Q: A leucine in a target loop sits amid aromatic and aliphatic binder side chains at this site. The target is a universal stress protein from Gammaproteobacteria, and its partner is a 63-residue minibinder.

Target sequence: MTDYKKVLVAVDGSEESDKIITRALSMAADNHAQLDVVMVFEPLVGGYSFELNMADFEKVQKQHQEQVATQMRAKMAAVSPSVPTQQLHFLRGKPASEIKKLCEQLGTDLLVIGSHGHSPVRAVLGSTANAVLHGIECDVLTIRV

Starting design: SKLVKIKIYFDDDEPAEIIYILENGIIYKIKGKYYVNYEDEDGEPSVEEISEEEALRIIEEDQ

The predicted pose of the binder on its target:
């Protein structure tokens, strides 16, 4: 097993995020590694309604994203006070692009992401894992959820 | 070159070897078995075990 020292875990705020974060926390503690957490909010392009103009649509999105970020900060403070707020990243953009960019900025040596699907084969890669592997420069741990 | 050898872990299992990266998928090998993983039209990820011969055919058609 490689001795990882800088771990990044990417989550989407779903119920499955707890399993992914818990696994990353355990690994980081066992290896005395720094753990960062990232959540990427993908802007809805073409998801607006004809009843909303662009400015109102963006305002509603940002308010929702702030609520999700607040919930995640509270969750992290409760379950892992050893992860300071500066190691929690809330980004906007395409998930794979933002994750790869952050990995480079942080010097991440292991990326932890979730994978869900209905395949009986345990070695299934989700859409985020597929997209990330097109250019990522660190090892990847996928956690089936 | 920027080619960096990376490992993919599926939970606690033995790491997978990346064989080839497709535009919409990846071919990888675990314990001598080949798999192709890609996303279908509905965004649903899928994986299929394939033979080495089929893997080579896919790679040749992609090039």
């Amino acid at each position: 097993m490689t001795d990882y020292k800088k771990v990044l875990v990417a989550v989407d705020g779903s119920e499955e995020s707890d399993k992914i974060i818990t696994r990353a926390l355990s690994m980081a503690a066992d290896n005395h590694a720094q753990l960062d957490v990232v959540m990427v909010f993908e802007p809805l392009v073409g998801g607006y309604s004809f009843e909303l103009n662009m400015a109102d649509f963006e305002k509603v999105q940002k308010q929702h994203q702030e609520q999700v970020a607040t919930q995640m900060r509270a969750k992290m403070a409760a379950v892992s006070p050893s992860v300071p707020t500066q190691q929690l990243h809330f980004l906007r953009g395409k998930p794979a692009s933002e994750i790869k960019k952050l990995c480079e900025q942080l010097g991440t040596d292991l990326l932890v992401i979730g994978s869900h699907g209905h395949s009986p084969v345990r070695a299934v890669l989700g859409s985020t894992a597929n997209a990330v592997l097109h250019g990522i420069e660190c090892d990847v741990l996928t956690i089936r959820v | 070159s920027k080619l960096v050898k990376i490992k993919i872990y599926f939970d606690d299992d033995e790491p997978a070897e990346i064989i080839y990266i497709l535009e919409n998928g990846i071919i990888y090998k675990i314990k001598g078995k080949y798999y192709v993983n890609y996303e279908d039209e509905d965004g649903e990820p899928s994986v299929e075990e394939i033979s080495e011969e089929e893997a080579l055919r896919i790679i040749e058609e992609d090039q």

How do they meet?

A: That leucine is the target's Leu125. The binder's sheet covers its loop, while the binder's first strand pairs with the target strand around Val140 and Thr142. Every structure and binding effect here is computed, not measured. Each mutation is made on the baseline, the best design so far.

Q: Is binding impaired by Val47Met?

A: Yes, it is predicted to be impaired. Val47, on the binder's fifth strand, rests against target Val121 and Val124. With methionine, no reliable arrangement of the complex emerges, so the longer side chain may not fit there.

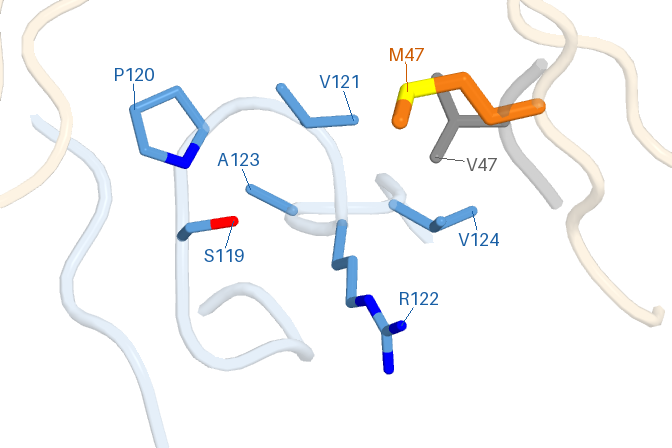
Val47Met, with the old side chain gray, the new one orange, and target residues including Val121 and Val124 blue. Here and below, any dashes link polar atoms that lie close in one sampled model; some don't hold up in repeat predictions, and the text doesn't count them.

Q: Is Tyr28Gln worth synthesizing if my goal is tighter binding?

A: No, it is expected to bind worse. Tyr28, on the binder's third strand, hydrogen-bonds to the backbone of target Ala123 and lies against Leu125. The variant cannot be placed with confidence; glutamine probably cannot replace the ring's reach and nonpolar surface.

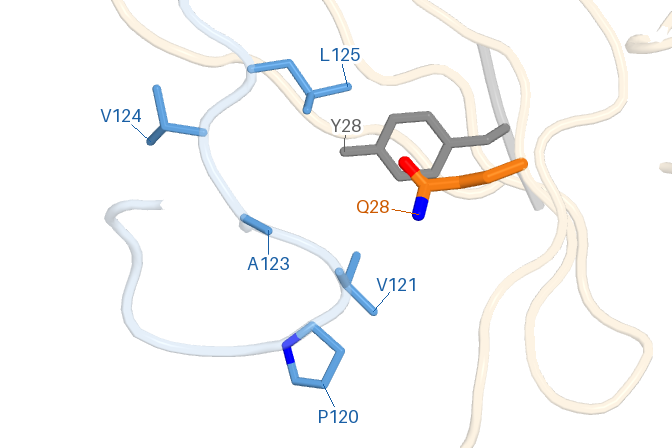
Tyr28Gln near target Ala123 and Leu125.

Q: Does Phe10Val make this binder stickier?

A: No, less sticky, by prediction. Phe10, on the binder's first strand, covers target Ala123 and Leu125. The variant's placement is uncertain, and valine may be too short to reach them.

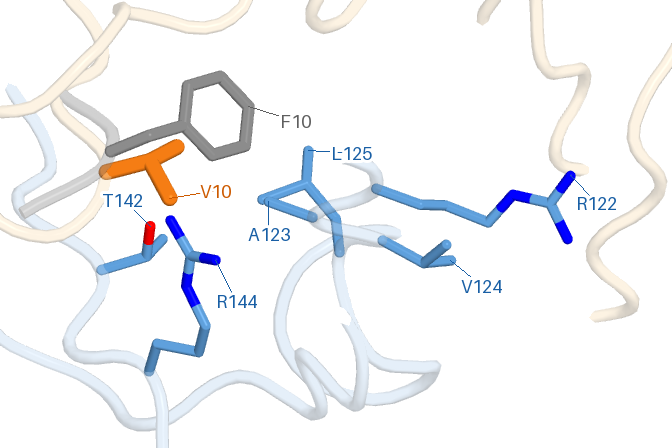
Phe10Val near target Ala123, Leu125 and Thr142.

Q: Following Asp11Trp, how does the binder compare with the baseline?

A: It is modelled to bind worse. Asp11, in a binder loop, pairs backbones with target Thr142 and hydrogen-bonds to the backbone of Arg144. Tryptophan gives no dependable structure, perhaps because a bulky ring replaces a small hydrogen-bond acceptor.

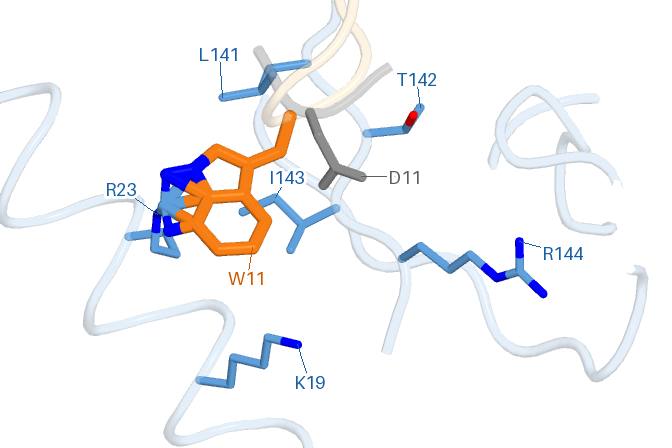
Asp11Trp near target Arg23, Thr142 and Arg144.

Q: How would you describe the impact of Ile8Val?

A: Negligible, the prediction suggests, so the starting design remains the baseline. Either side chain on the binder's first strand touches target Leu133. Binder Tyr9 gains contact with target Met1, without evident benefit.

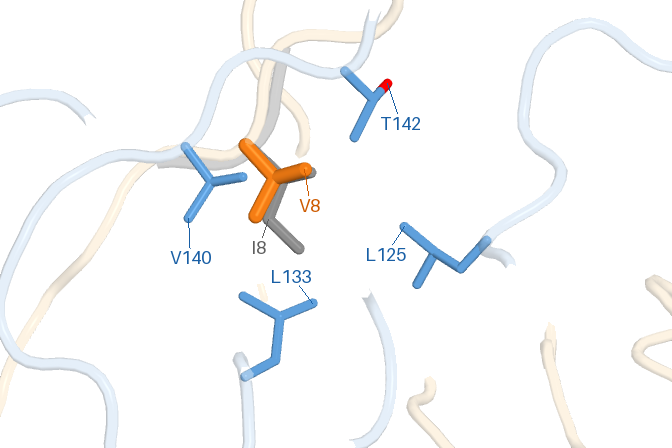
Ile8Val near target Leu125 and Leu133.

Q: Is binding impaired by Ile18Val?

A: Not at all; predicted binding is greatly enhanced, and this becomes the baseline. Ile18, on the binder's second strand, only grazes target Leu133, and valine makes no lasting contact, so direct contacts don't explain it. Elsewhere, binder Ile8 now reaches target Leu125, and binder Tyr9 reaches target Met1. The smaller residue may let its neighbours settle better.

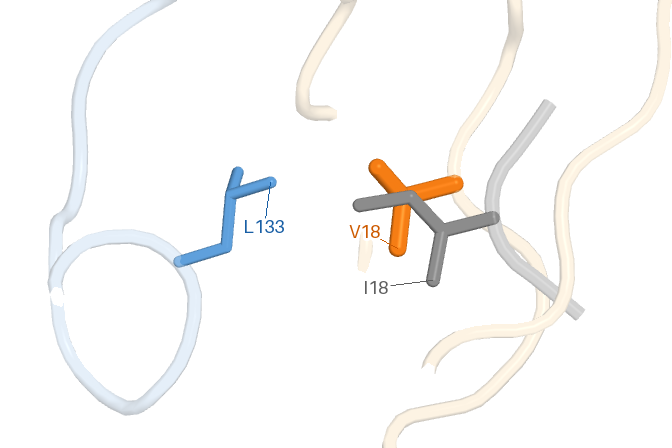
Ile18Val near target Leu133.

Q: On this baseline, is Phe10Val worth synthesizing?

A: No, it is predicted to bind far worse. The ring that meets target Ala123 and Leu125 is gone, and again no trustworthy complex appears. A loss on both backgrounds suggests this spot needs a large side chain.

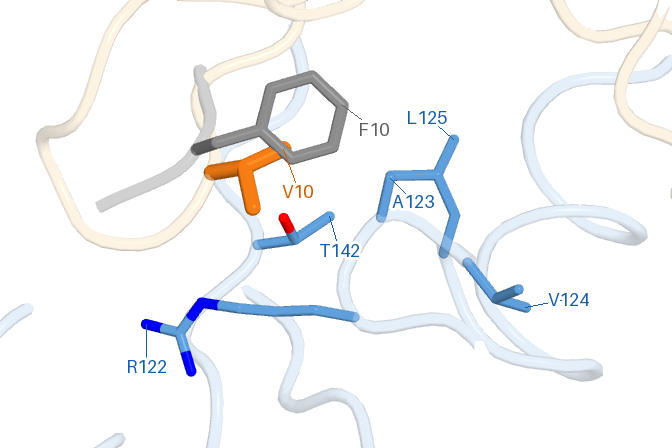
Phe10Val near target Arg122, Ala123 and Leu125.

Q: Does Glu23Lys make the binder stickier?

A: No, it is computed to be about equally sticky, and is not kept. Both residues in this binder loop merely brush target His134, which may be why reversing the charge matters little.

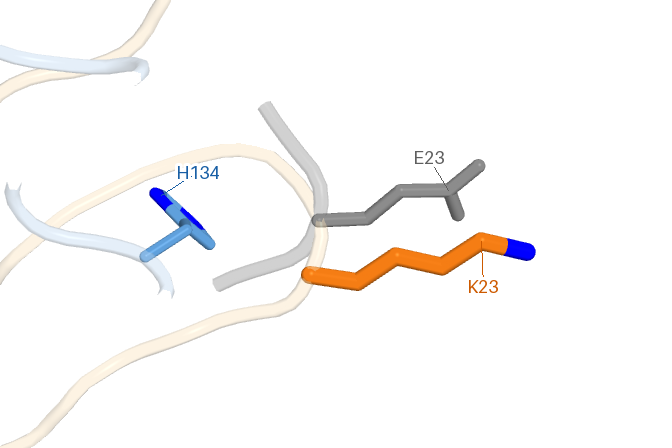
Glu23Lys near target His134.

Q: Following Lys7Leu, how does the design compare with the baseline?

A: Its predicted binding is much worse. Leucine keeps the first strand's backbone bonds to target Asp139 and Val140, but cannot make lysine's hydrogen bond to target Thr2. Binder Tyr9 also stops leaning on target Tyr4. A nonpolar side chain seems ill suited beside the acidic Asp139.

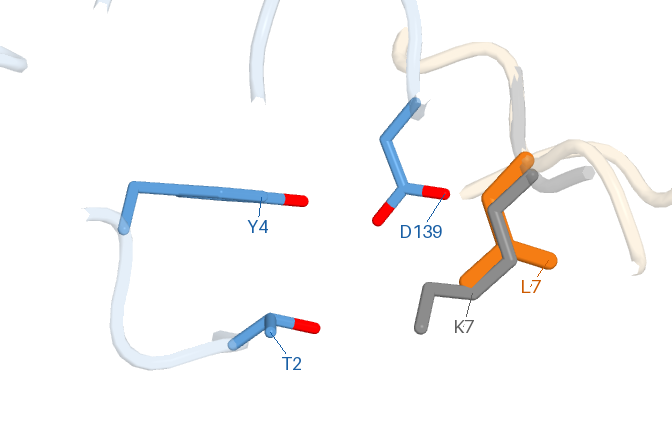
Lys7Leu near target Thr2, Tyr4 and Asp139.

Q: What is the impact of Lys31Asn?

A: Most likely negligible, as modelled, so the baseline stays. Neither residue in this binder loop holds a contact with the target.

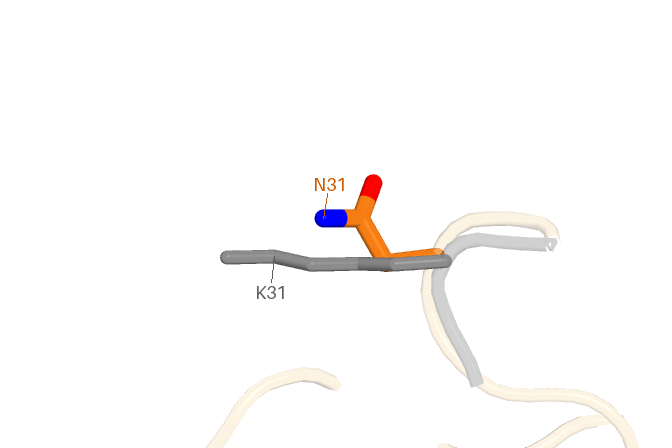
Lys31Asn, with no target residue close enough to draw.

Q: Is binding impaired by Glu39Val?

A: No, it is predicted to improve, and the mutation is carried forward. On the binder's fourth strand, Glu39 touches target Ser127 and Asn130 and hydrogen-bonds to the Ser127 backbone. Valine gives up that bond but still touches both, and binder Pro45 gains contact with target Gly126. Valine's preference for strands, or avoiding a partly buried charge, may outweigh the lost bond.

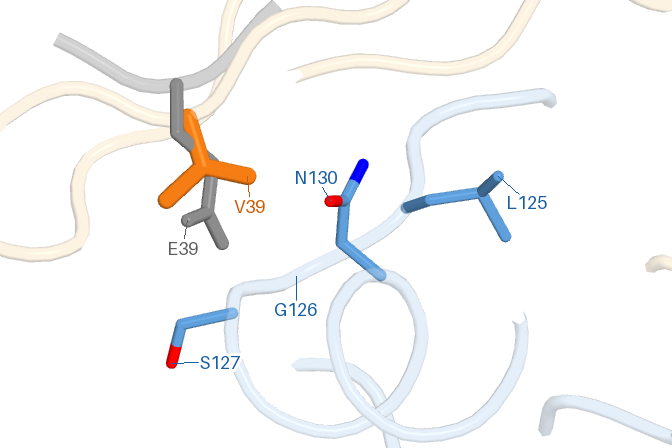
Glu39Val near target Ser127 and Asn130.

Q: Is Ile8Tyr worth making for tighter binding?

A: No, it is expected to bind far worse. Binder Ile8 sits against target Leu125 and Leu133; tyrosine keeps Leu125 but trades Leu133 for Val140 and Thr142. Binder Tyr28 loses target Leu125, and binder Asp11 swaps its bond to target Arg144 for a salt bridge with Arg23. Since valine is tolerated in the starting design, the large polar ring probably crowds this spot.

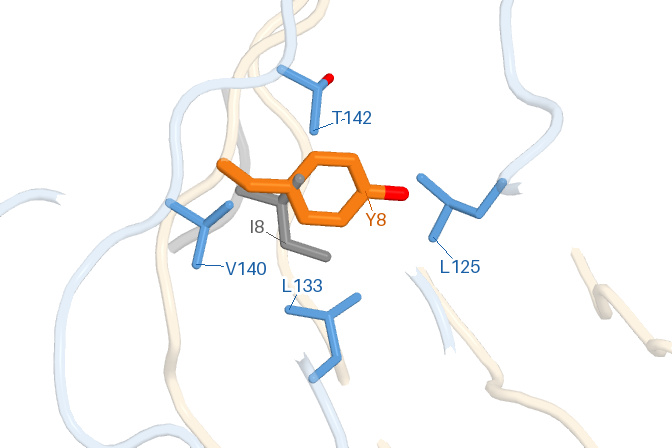
Ile8Tyr near target Leu125, Leu133, Val140 and Thr142.

Q: Does Pro45Gln make the binder stickier?

A: No, far less sticky in the prediction. Pro45, on the binder's fifth strand, nestles against target Val124, Leu125 and Gly126. Glutamine hydrogen-bonds to the Leu125 backbone but stays snug only with Gly126. Binder Asn37 loses its own bond to that backbone, and binder Tyr28 no longer rests on target Ala123. Proline's compact ring appears to fit this loop better.

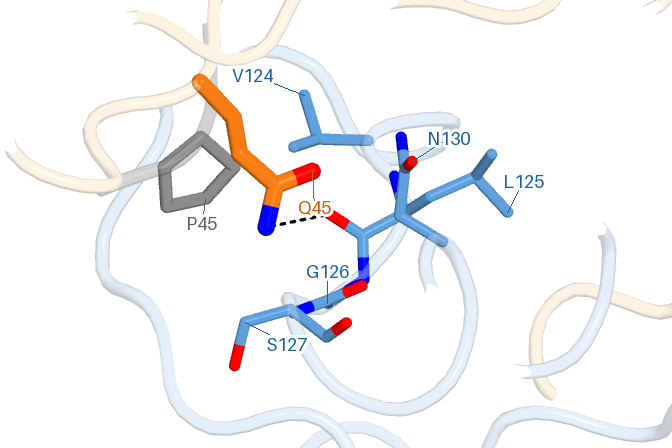
Pro45Gln near target Val124, Leu125 and Gly126.

Q: Following Glu23His, how does the binder compare?

A: It is modelled to bind comparably, leaving the baseline unchanged. Position 23 now hydrogen-bonds to target His134 through the binder's backbone, which either residue can supply.

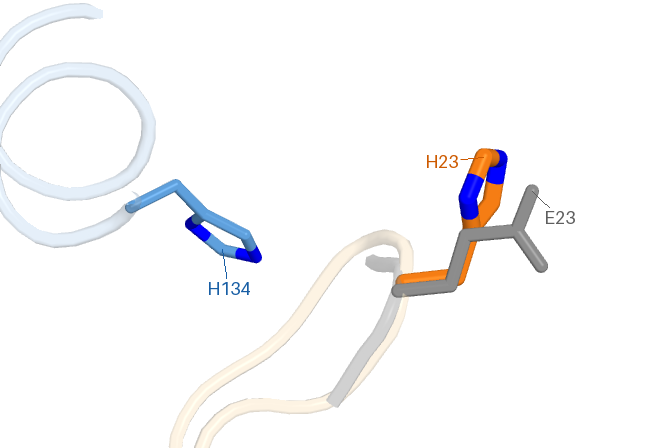
Glu23His near target His134.

Q: How would you describe the impact of Lys7Asn?

A: Negative, by prediction. The backbone bonds survive, but the shorter side chain loses the hydrogen bond to target Thr2 and the close fit against Asp139. Binder Tyr9 shifts its packing from target Tyr4 to Asp139. Leucine also loses the Thr2 bond, so lysine's reach and charged tip probably matter.

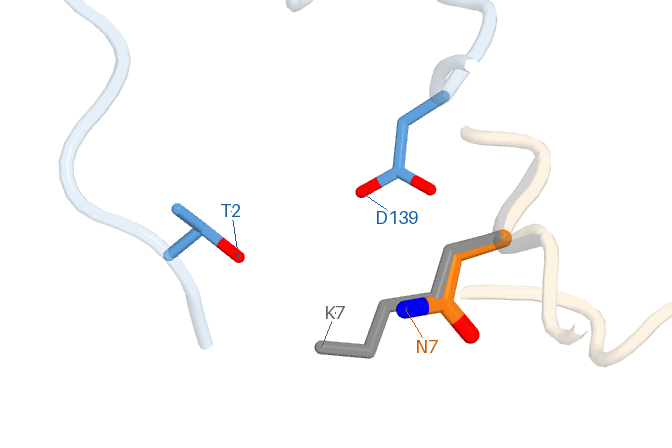
Lys7Asn near target Thr2 and Asp139.

Q: Is binding impaired by Ile30Phe?

A: No, computed binding is enhanced, making this the baseline. Ile30, on the binder's third strand, hardly reaches target Ala123, whereas phenylalanine lies against it. The added nonpolar contact seems to outweigh a lost salt bridge between binder Asp13 and target Arg122.

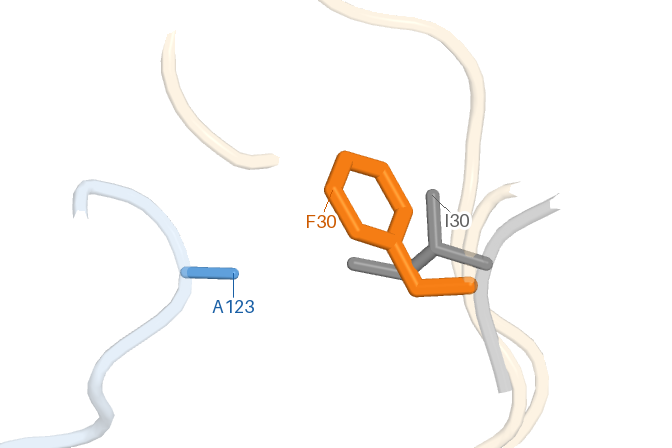
Ile30Phe near target Ala123.

Q: Is Tyr9Arg worth synthesizing?

A: No, it is predicted to bind worse. Arginine keeps the first strand's backbone pairing and still touches target Tyr4 and Leu141. However, it loses contact with target Met1 and the hydrogen bonds to Tyr4 and the Thr2 backbone. Tyrosine's ring and hydroxyl apparently suit the target's N-terminus better.

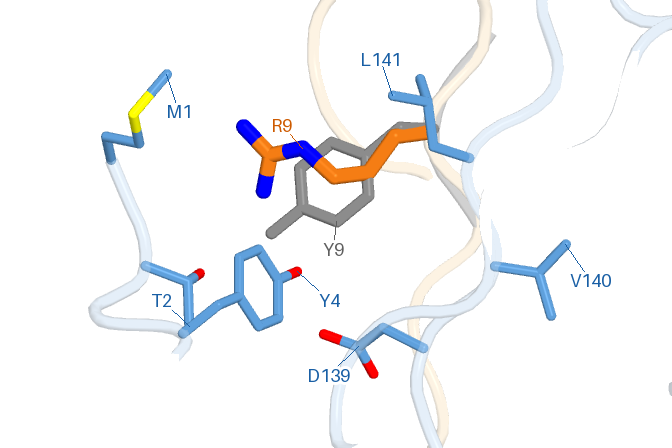
Tyr9Arg near target Met1, Thr2, Tyr4 and Leu141.

Q: Which design ranks best overall?

A: Ile18Val + Glu39Val + Ile30Phe, which is predicted to bind far better than the start, with a confidently modelled interface.

Its sequence: SKLVKIKIYFDDDEPAEVIYILENGIIYKFKGKYYVNYVDEDGEPSVEEISEEEALRIIEEDQ

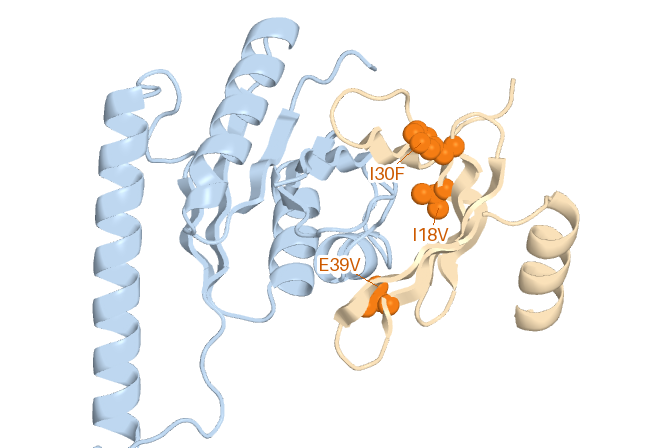
The whole final complex, with the target pale blue, the binder pale orange, and binder Val18, Phe30 and Val39 as orange spheres.

Q: What does this target want from a binder?

A: The predictions favor a strand paired with target Asp139 through Thr142. On it, the binder's long, charged Lys7 and aromatic Tyr9 reach the target's N-terminus, followed by a small, polar Asp11 that bonds to target Arg144.

They also favor close cover for the target's Leu125 loop and Leu133: rings at binder positions 10, 28 and 30, a modest aliphatic residue at 8, proline at 45, and valine at 39 and 47. Valine is preferred at 18 too, apparently indirectly, while loop positions 23 and 31 tolerate the changes tried.

They disfavor extra bulk at binder positions 8, 11 and 47, losing the rings at 9, 10 and 28, shortening or neutralizing Lys7, and trading Pro45's fit for a hydrogen bond.